# Antibody variants against the nucleoside-triphosphatase THEP1

The target is THEP1 from Sulfolobaceae: MLEESKNALRVFITGNPGVGKTTILLFLINKLSENNYKVAGFYCPEVRENGRRIGFRIVDITTNEGDWLAKENAPGRVKIGKYTVLEDSAKRITEITLSNINKADVLAIDEIGPMELKIPTIKKLIETILNNQKPLIAVLHRTQKPMGGRIYVITVENRDSIKYEILNYILSSLD

The starting antibody Fv, numbered sequentially along each chain: VH: QITLKESGPTLVKPTQTLTLTCTFSGFSLSTKGVAGSWIRQPPGKALEWLASIKNEDDKNYNPSLKSRLTVTKDTSKNQVVLTMTNMDPVDTATYYCARWYNGAFDYWGQGTLVTVSS VL: DIQMTQSPSSLSTSVGDRVTITCRASQDVFTLLAWYQQKPGKAPKLLIYDADVLYSGVASRFSGSGSGTDFTFTISSLQPEDVATYFCQQNLLRRITFGQGTKLEIK

Computed backbone of the complex, before any changes:
Amino acid sequence: MLEESKNALRVFITGNPGVGKTTILLFLINKLSENNYKVAGFYCPEVRENGRRIGFRIVDITTNEGDWLAKENAPGRVKIGKYTVLEDSAKRITEITLSNINKADVLAIDEIGPMELKIPTIKKLIETILNNQKPLIAVLHRTQKPMGGRIYVITVENRDSIKYEILNYILSSLD
Amino acid sequence: QITLKESGPTLVKPTQTLTLTCTFSGFSLSTKGVAGSWIRQPPGKALEWLASIKNEDDKNYNPSLKSRLTVTKDTSKNQVVLTMTNMDPVDTATYYCARWYNGAFDYWGQGTLVTVSS
Amino acid sequence: DIQMTQSPSSLSTSVGDRVTITCRASQDVFTLLAWYQQKPGKAPKLLIYDADVLYSGVASRFSGSGSGTDFTFTISSLQPEDVATYFCQQNLLRRITFGQGTKLEIK
């Protein structure tokens, strides 16, 4: 049986690339905000140019402040694949996120994945959030091992209905 | 039936402060997930969102204008009030109040034209 | 700052024709997009939210599609009462911006 009277709520969203995981996370954040819950955390959207991915941004959920996380053909010493990590930009945004954690009701991450875990400042932020006792909703890259909690696998077939199931579970748990 | 009604001055001089009130009928501003909002539209131009308020601890402002804007809510009167400082002729517009719910503005007032001129 | 750019800026077509209007976001806004109709001298009216969800009481000839940066609004068979300006609106993380509008007229 669960050891659980003090365990924080953990909801993980996983599935194949392009299935709509980020869309579901942002739907949930929007609905939580409509129910007067404050959300802190970050997400890392792709940046595309003429259909080709040229990098990633990091965006703070509370403030909507964002900056470059990784970009091809940028100057810098830290690289992940073809992308150069923009360490100062990433540090600035992660500091904003850290400053909002204590005021939040729910924490959110998109994505706990290979790229994010290779960037030291992002990895530290992810670890800080995972060790926090506040409720967490996170997108988990399909290659990452489950971390306990409630896991939802998103497919093209279920994505329109499963988001309401996830929302209802979260709202009932925050009561 | 849900209705929204803007009230306030229609003529304001440059540098003055504009105060507009929106009165909501047919639902309570205490309804969960609802925000009272202000949007403006200069003649012949695009809509520009100004501010939204769910409660006194949850206000949201257009970043480019936030130094000039204050939004407040009086739940007992079912009203939302916008204050905009240092008005300029470029601020001449129709000012709408609207209800924000579920990702969109689902109910709008008829709007009030505010002219800023000497 | 997310810019919303609509195409075309104006459109003239015949009753019964299919009308297509596009909206492009300067960055990914996922499905967090709404469409509005504004008739001359009137307040905007919500037609579609979450990119493709028809608002209650709105005629079924109106539809929306798209995600990410490219969105499409369609009137399947234009009616005389559809003469209006149409706007898109994004709401990523509670930052709200509108498109500049598309003016629709009948030939």
């Amino acid at each position: 049986m669960l050891e659980e009277s003090k365990n924080a709520l953990r909801v993980f969203i996983t599935g194949n690339p392009g299935v709509g995981k980020t869309t579901i996370l942002l739907f949930l954040i929007n609905k939580l905000s409509e129910n007067n819950y404050k959300v802190a955390g970050f997400y890392c959207p792709e940046v595309r140019e003429n259909g080709r991915r040229i990098g990633f941004r990091i965006v703070d959920i509370t403030t909507n402040e964002g900056d470059w996380l990784a970009k091809e053909n940028a100057p810098g010493r830290v690289k992940i694949g073809k992308y150069t990590v923009l360490e100062d930009s990433a540090k600035r945004i992660t500091e904003i996120t850290l400053s909002n954690i204590n005021k939040a009701d729910v924490l959110a991450i998109d994505e706990i994945g290979p790229m994010e875990l290779k960037i030291p400042t992002i990895k530290k932020l992810i670890e800080t959030i995972l060790n926090n006792q506040k409720p967490l909703i996170a997108v988990l890259h399909r290659t990452q091992k489950p971390m306990g909690g409630r896991i939802y696998v998103i497919t093209v077939e279920n994505r329109d209905s499963i988001k309401y199931e996830i929302l209802n579970y979260i709202l009932s748990s925050l009561d | 039936q849900i209705t929204l009604k803007e009230s306030g001055p229609t003529l304001v001089k440059p540098t003055q402060t504009l105060t507009l009130t929106c009165t909501f009928s047919g639902f309570s501003l205490s309804t969960k997930g609802v925000a009272g909002s202000w949007i403006r539209q200069p003649p012949g131009k695009a809509l520009e969102w100004l501010a939204s308020i769910k409660n006194e601890d949850d206000k949201n402002y257009n970043p480019s204008l936030k130094s000039r804007l204050t939004v407040t809510k009086d739940t007992s009167k079912n009203q939302v009030v916008l204050t905009m400082t240092n008005m300029d002729p470029v601020d001449t517009a129709t000012y709408y109040c609207a209800r924000w719910y579920n990702g969109a503005f689902d109910y709008w007032g008829q709007g009030t034209l505010v002219t800023v001129s000497s | 700052d997310i810019q919303m750019t609509q195409s075309p800026s104006s459109l003239s077509t015949s009753v019964g024709d299919r009308v297509t209007i596009t909206c492009r976001a300067s960055q990914d806004v996922f499905t967090l997009l709404a469409w509005y109709q504004q008739k001359p001298g009137k307040a905007p009216k919500l037609l579609i939210y979450d990119a493709d969800v028809l608002y209650s009481g709105v005629a079924s000839r109106f539809s929306g599609s798209g995600s990410g940066t490219d969105f499409t609004f369609t009137i399947s068979s234009l009616q005389p009462e559809d003469v209006a300006t149409y706007f898109c609106q994004q709401n990523l993380l509670r930052r709200i911006t509108f498109g500049q509008g598309t003016k629709l007229e009948i030939k």

All structures and binding effects described here are computed predictions, and none has been measured.

## 1. Heavy N102->E, light L92->H and light R95->Y

Claim: this triple variant in CDR-H3 and CDR-L3 is a better binder than the starting design. Agree or disagree?

Disagree; it is predicted to bind worse. Originally, heavy N102 hydrogen-bonds to target K31 and, through its backbone, to target E34. Light L92 grazes target L26, Y43 and N64, while light R95 bonds to the backbone of target T63 and rests against N64. The variant cannot be placed reliably, so its contacts offer no explanation. The starting design remains the template, the best design so far, on which the next variant is built.

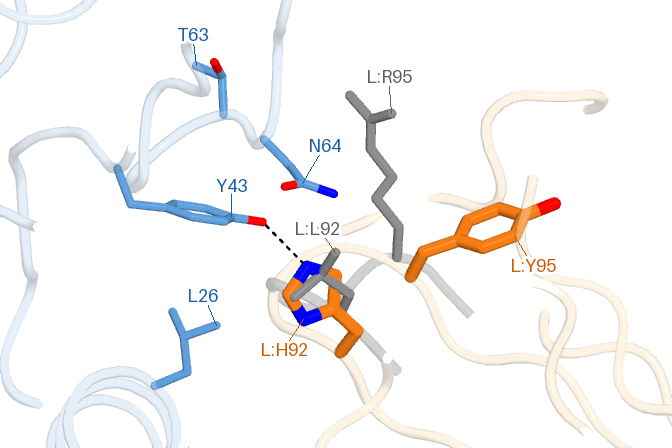
Light L92->H and R95->Y with target L26, Y43, T63 and N64, showing old side chains in gray, new ones in orange and target residues in blue. Throughout, dashed lines are the polar contacts of just the one model drawn; the text counts only contacts that most of the models share.

## 2. Heavy E56->D

Does heavy E56->D, in CDR-H2, leave binding affinity intact?

No, predicted affinity actually increases greatly. The glutamate has no stable partner, whereas the aspartate lies against target N36. Heavy K54 gains a hydrogen bond to target N36, light L92 meets target L26, and light R95 forms a salt bridge with target E65, although heavy G103 loses its backbone bond to target E34. With charge unchanged, the shorter side chain probably lets the antibody seat better. This variant becomes the template.

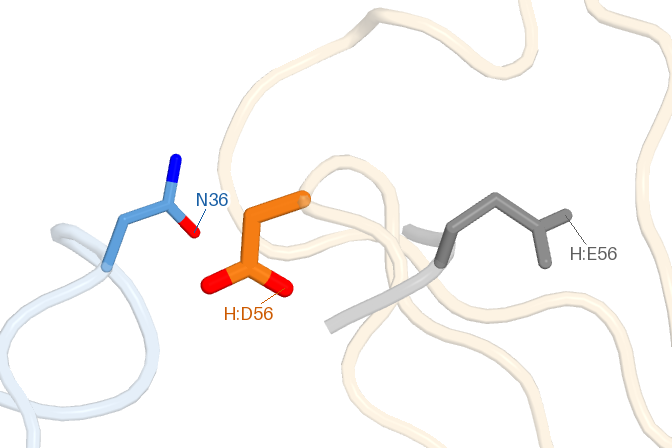
Heavy E56->D beside target N36, with the old binder laid onto the new pose.

## 3. Light L32->F

Should light L32->F, in CDR-L1, be considered a gain-of-binding variant?

No, the modelled effect is neutral. Leucine only brushes target N30, while the ring reaches target L26 and F27. However, light L92 loses its contact with target L26, and light L93 its backbone bond to target N64. Gains and losses seem to cancel, and the template keeps leucine.

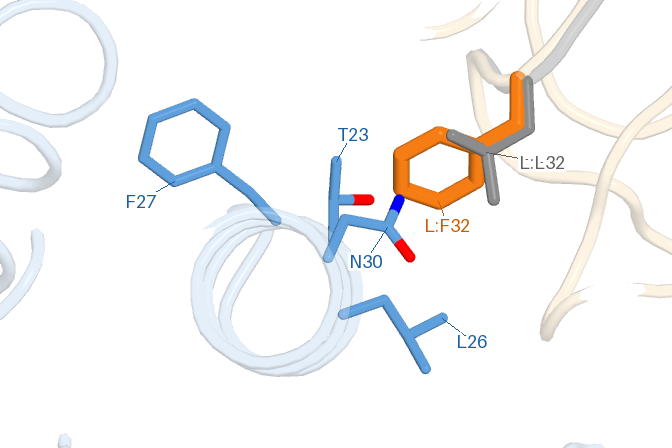
Light L32->F with target T23, L26, F27 and N30.

## 4. Light R94->L

Claim: the light R94->L variant, in CDR-L3, is a better binder than the template. Agree or disagree?

Agree, it is predicted to bind better. Arginine hydrogen-bonds to the backbone of target T62; leucine instead lies along the target helix at N30, S33 and E34. A compact nonpolar group plausibly fits against the carbon portions of these polar residues. Heavy N55 and D56 replace heavy K54 in bonding to target N36, and heavy W100 gains a bond to target E34. Light L92 loses a backbone bond to target N64, and light L93 leaves target Y43. The mutation joins the template.

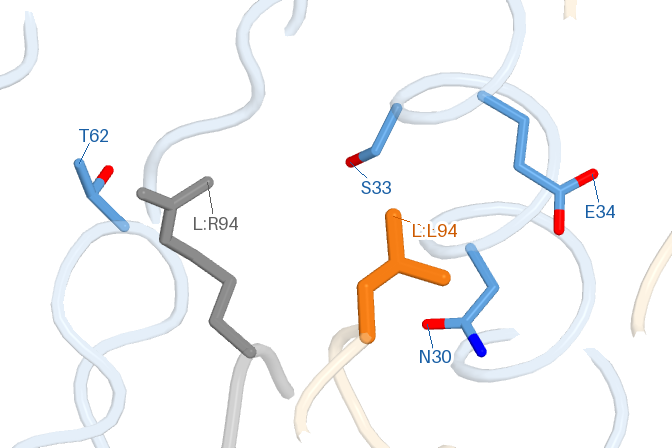
Light R94->L with target N30, S33, E34 and T62.

## 5. Heavy N102->H

Does heavy N102->H leave the antibody's affinity intact?

No, computed affinity drops sharply. Asparagine hydrogen-bonds to target K31, but histidine only skims target K31 and E34. The bulkier ring apparently cannot present an acceptor where the lysine needs one. The template is unchanged.

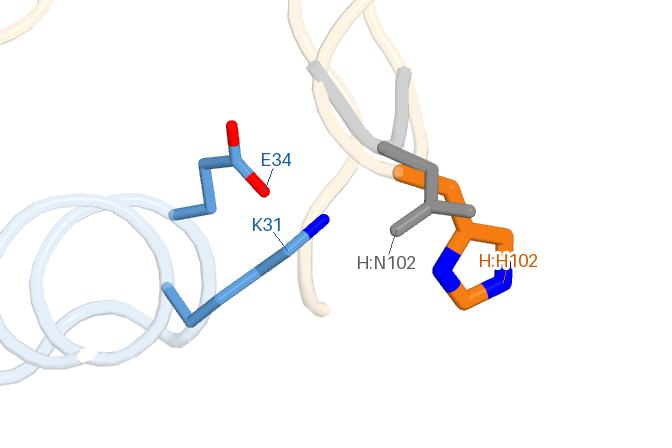
Heavy N102->H with target K31 and E34.

## 6. Heavy K54->L

Should heavy K54->L, in CDR-H2, count as a gain-of-binding variant?

No, it is predicted to lose binding. Lysine donates a hydrogen bond to the backbone of target S33, which leucine cannot do; it leans on target E34 instead. That lost bond seems to outweigh a new backbone bond between heavy G33 and target E34 and a salt bridge between heavy D58 and target K38. Lysine stays.

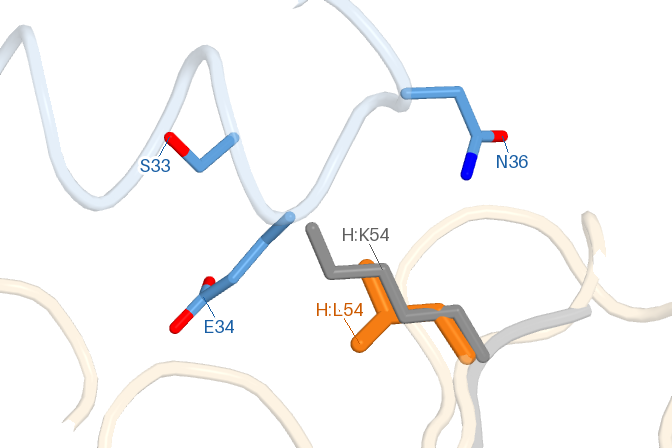
Heavy K54->L with target S33, E34 and N36.

## 7. Light N91->L

Claim: the light N91->L variant, in CDR-L3, outbinds the template. Agree or disagree?

Disagree; its modelled binding is far worse. Asparagine hydrogen-bonds to target N30 through both side chain and backbone, while leucine hardly reaches it. Heavy W100 also lets go of target E34, and heavy D56 loses its bond to target N36. Gains elsewhere, including light L93 against target Y43, do not compensate. The amide of target N30 likely needs a polar partner here, and the template retains asparagine.

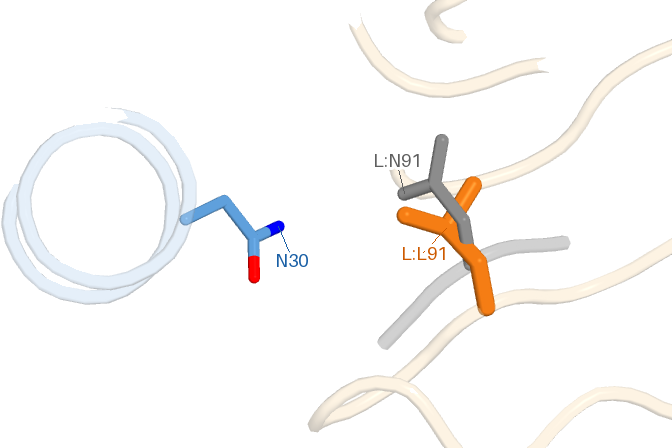
Light N91->L with target N30.

## 8. Heavy N102->D

Does heavy N102->D leave affinity intact?

Yes, predicted affinity is about the same. The hydrogen bond to target K31 becomes a salt bridge plus a backbone bond, but the new negative charge sits close to target E34. Repulsion probably offsets the added attraction. The template keeps asparagine.

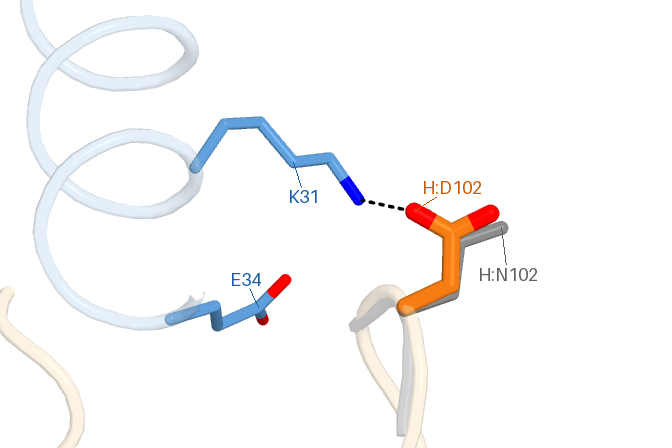
Heavy N102->D with target K31 and E34.

## 9. Heavy N55->S, heavy D56->N and light T31->I

Should this combination of CDR-H2 and CDR-L1 mutations be considered a gain-of-binding variant?

Yes, it is predicted to gain binding. Heavy S55 preserves the hydrogen bond to target N36, and heavy N56 still rests on that residue, though without the aspartate's bond. Light I31 keeps threonine's contact with target T23 and extends to target K163, whose long carbon chain may suit a larger nonpolar neighbor. Heavy K32 gains a bond to target Y37, and heavy D58 a salt bridge with target K38. No single mutation can be credited, and all three enter the template.

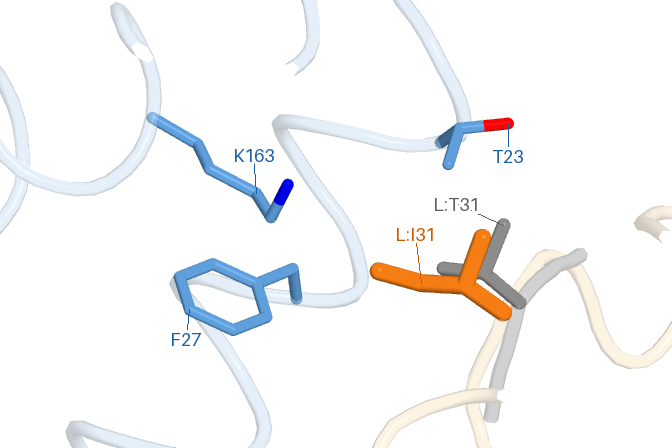
Light T31->I with target T23, F27 and K163.

## 10. Heavy D58->E

Claim: the heavy D58->E variant, in CDR-H2, is a better binder than the template. Agree or disagree?

Disagree; the two are computed to be about equal. Aspartate forms a salt bridge with target K38, whereas the longer glutamate makes only glancing contact. The bridge may be worth little, as is common for charge pairs exposed to water. Aspartate stays.

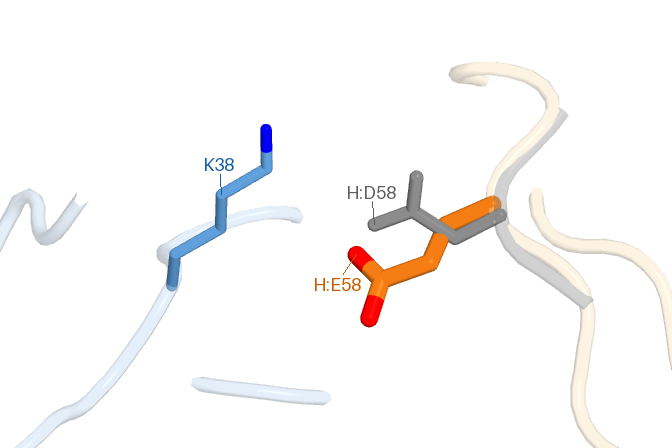
Heavy D58->E with target K38.

## 11. Heavy D58->Q

Does heavy D58->Q leave affinity intact?

Yes, affinity is expected to hold. Glutamine removes the charge and just grazes target K38, and light L93 slips off target L26. This supports the inference that the salt bridge is dispensable. The template is unchanged.

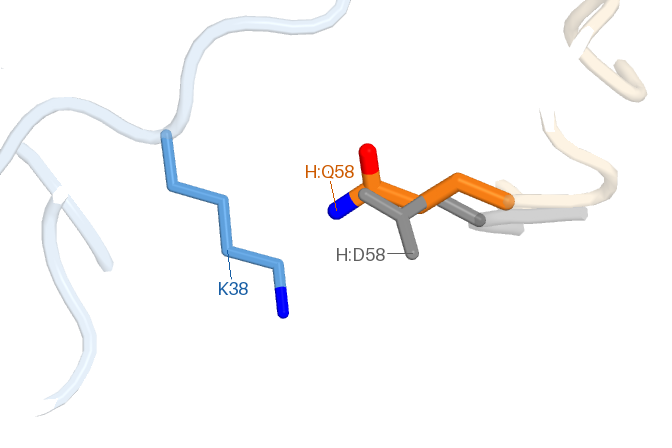
Heavy D58->Q with target K38.

## 12. Heavy G33->S, light F30->M and light L32->S

Do these CDR-H1 and CDR-L1 mutations make a gain-of-binding variant?

No, predicted binding falls steeply. Light F30 covers target T22, T23, L26 and Y43, of which methionine keeps only T23. Light L32 sits against target L26 and N30 in this template, while serine merely brushes N30. Heavy S33, like the glycine, scarcely meets the target, but heavy K32 leaves target N35 and heavy W100 leaves target E34. Lost nonpolar coverage is a plausible cause, though the mutations are not separated. None is kept.

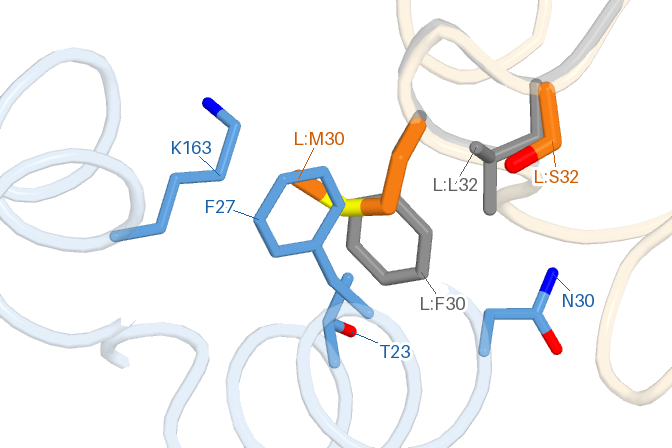
Light F30->M and L32->S with target T23, F27, N30 and K163, with the old binder laid onto the new pose.

## 13. Heavy G33->Y, N56->Y and N102->Y

Claim: this variant, with a new tyrosine in each heavy CDR, binds better than the template. Agree or disagree?

Disagree; it is modelled to bind worse. Heavy Y33 presses on target N35, which glycine only skims, and heavy Y56 keeps the contact with target N36. Heavy Y102 trades the side-chain bond to target K31 for backbone bonds to target K31 and E34, contact with E34 and a bond to N35. Meanwhile, heavy K32 loses target N35 and Y37, and heavy D58 loses target K38. The rings may displace useful neighbors, but none can be blamed alone. The template stands.

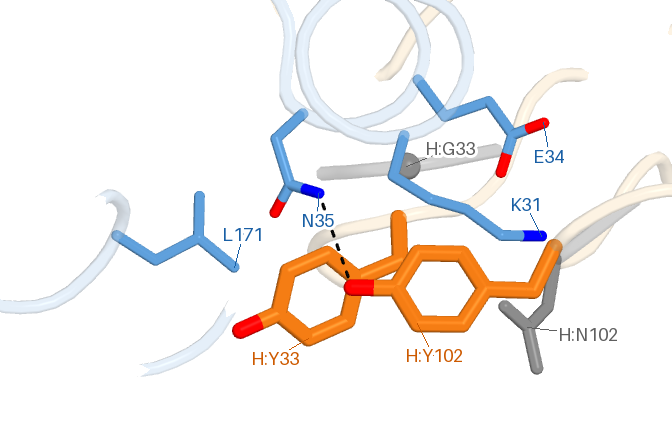
Heavy N102->Y and G33->Y with target K31, E34, N35 and L171.

## 14. Light L32->W

Does light L32->W leave affinity intact?

No, predicted affinity drops greatly. Tryptophan keeps leucine's contact with target L26 and exchanges target N30 for F27. Phenylalanine reaches the same residues without penalty in an earlier template, so the larger ring may shift the whole antibody. Consistent with this, light L92 and R95 gain contacts around target T63 and N64, while heavy K32 loses target N35 and Y37 and heavy W100 loses its bond to target E34. Leucine stays.

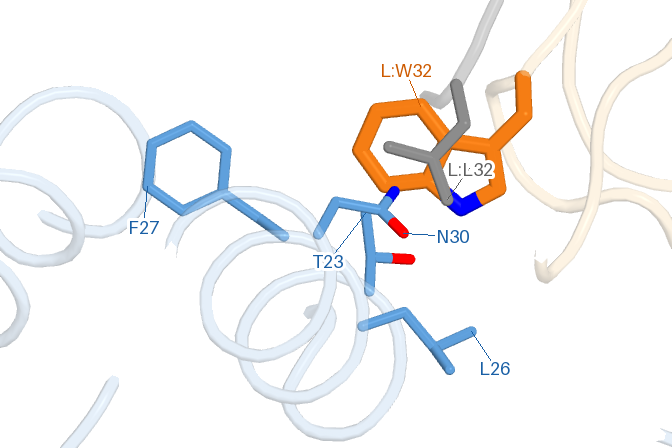
Light L32->W with target T23, L26, F27 and N30.

## 15. Light L32->E

Should light L32->E be considered a gain-of-binding variant?

No, it shows a large computed loss. Glutamate hydrogen-bonds to target N30 but gives up leucine's fit against target L26. Light N91 loses its side-chain bond to target N30, light L93 leaves target L26, and light I31 leaves target K163. A charge beside this nonpolar patch is probably costly, and it may compete with light N91. The mutation is not kept.

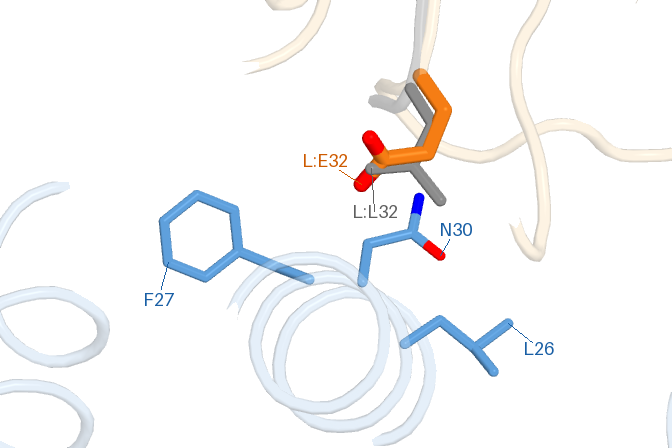
Light L32->E with target L26, F27 and N30.

## 16. Heavy G33->D

Claim: the heavy G33->D variant is a better binder than the template. Agree or disagree?

Disagree; predicted binding is about equal. Aspartate, like glycine, only brushes target E34 and N35, and heavy K32 adds a backbone bond to target N36. The position seems to have room for a small side chain without rewarding it. Glycine stays.

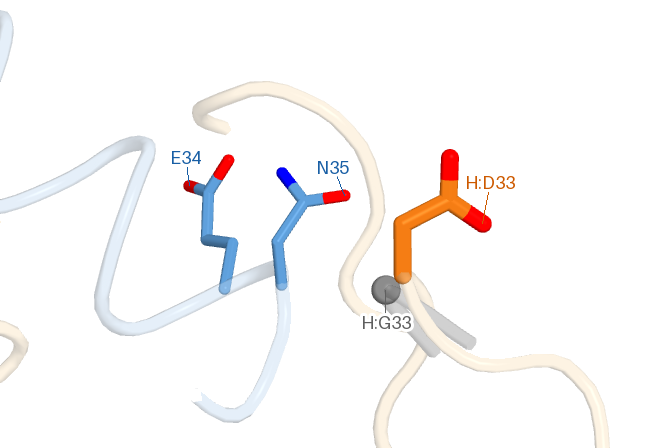
Heavy G33->D with target E34 and N35.

## What THEP1 asks of a binder

The best design is variant 9, which has a confidently modelled interface and is predicted to bind far better than the start. It carries heavy N55->S, heavy E56->N (by way of aspartate), light T31->I and light R94->L.

Its sequence: VH: QITLKESGPTLVKPTQTLTLTCTFSGFSLSTKGVAGSWIRQPPGKALEWLASIKSNDDKNYNPSLKSRLTVTKDTSKNQVVLTMTNMDPVDTATYYCARWYNGAFDYWGQGTLVTVSS VL: DIQMTQSPSSLSTSVGDRVTITCRASQDVFILLAWYQQKPGKAPKLLIYDADVLYSGVASRFSGSGSGTDFTFTISSLQPEDVATYFCQQNLLLRITFGQGTKLEIK

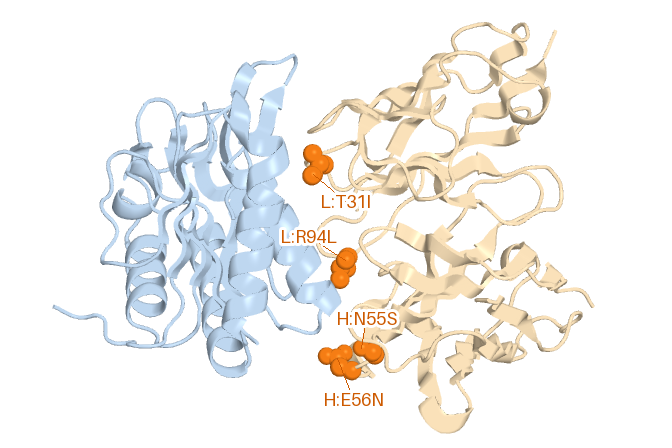
The whole final complex, with the target in pale blue, the binder in pale orange and side chains that differ from the start as orange spheres.

On the light chain, the predictions favor nonpolar side chains along the target helix: an aromatic at light 30, isoleucine at light 31, leucines at light 32, 92 and 93 around target L26, and leucine at light 94 against target N30, S33 and E34. Among them, light N91 supplies an amide for target N30.

On the heavy chain, they favor well-placed polar groups: asparagine or aspartate at heavy 102 for target K31, lysine at heavy 54 for the backbone of target S33, and short polar residues at heavy 55 and 56 for target N36. Heavy W100 and G103 hold target E34, though neither is varied here. Heavy 58 tolerates glutamate or glutamine, and heavy 33 tolerates aspartate.

The predictions argue against tryptophan or glutamate at light 32, leucine at light 91 or heavy 54, histidine at heavy 102 and glutamate at heavy 56. They also disfavor the combinations that shrink the nonpolar face of CDR-L1 or load the heavy loops with tyrosines.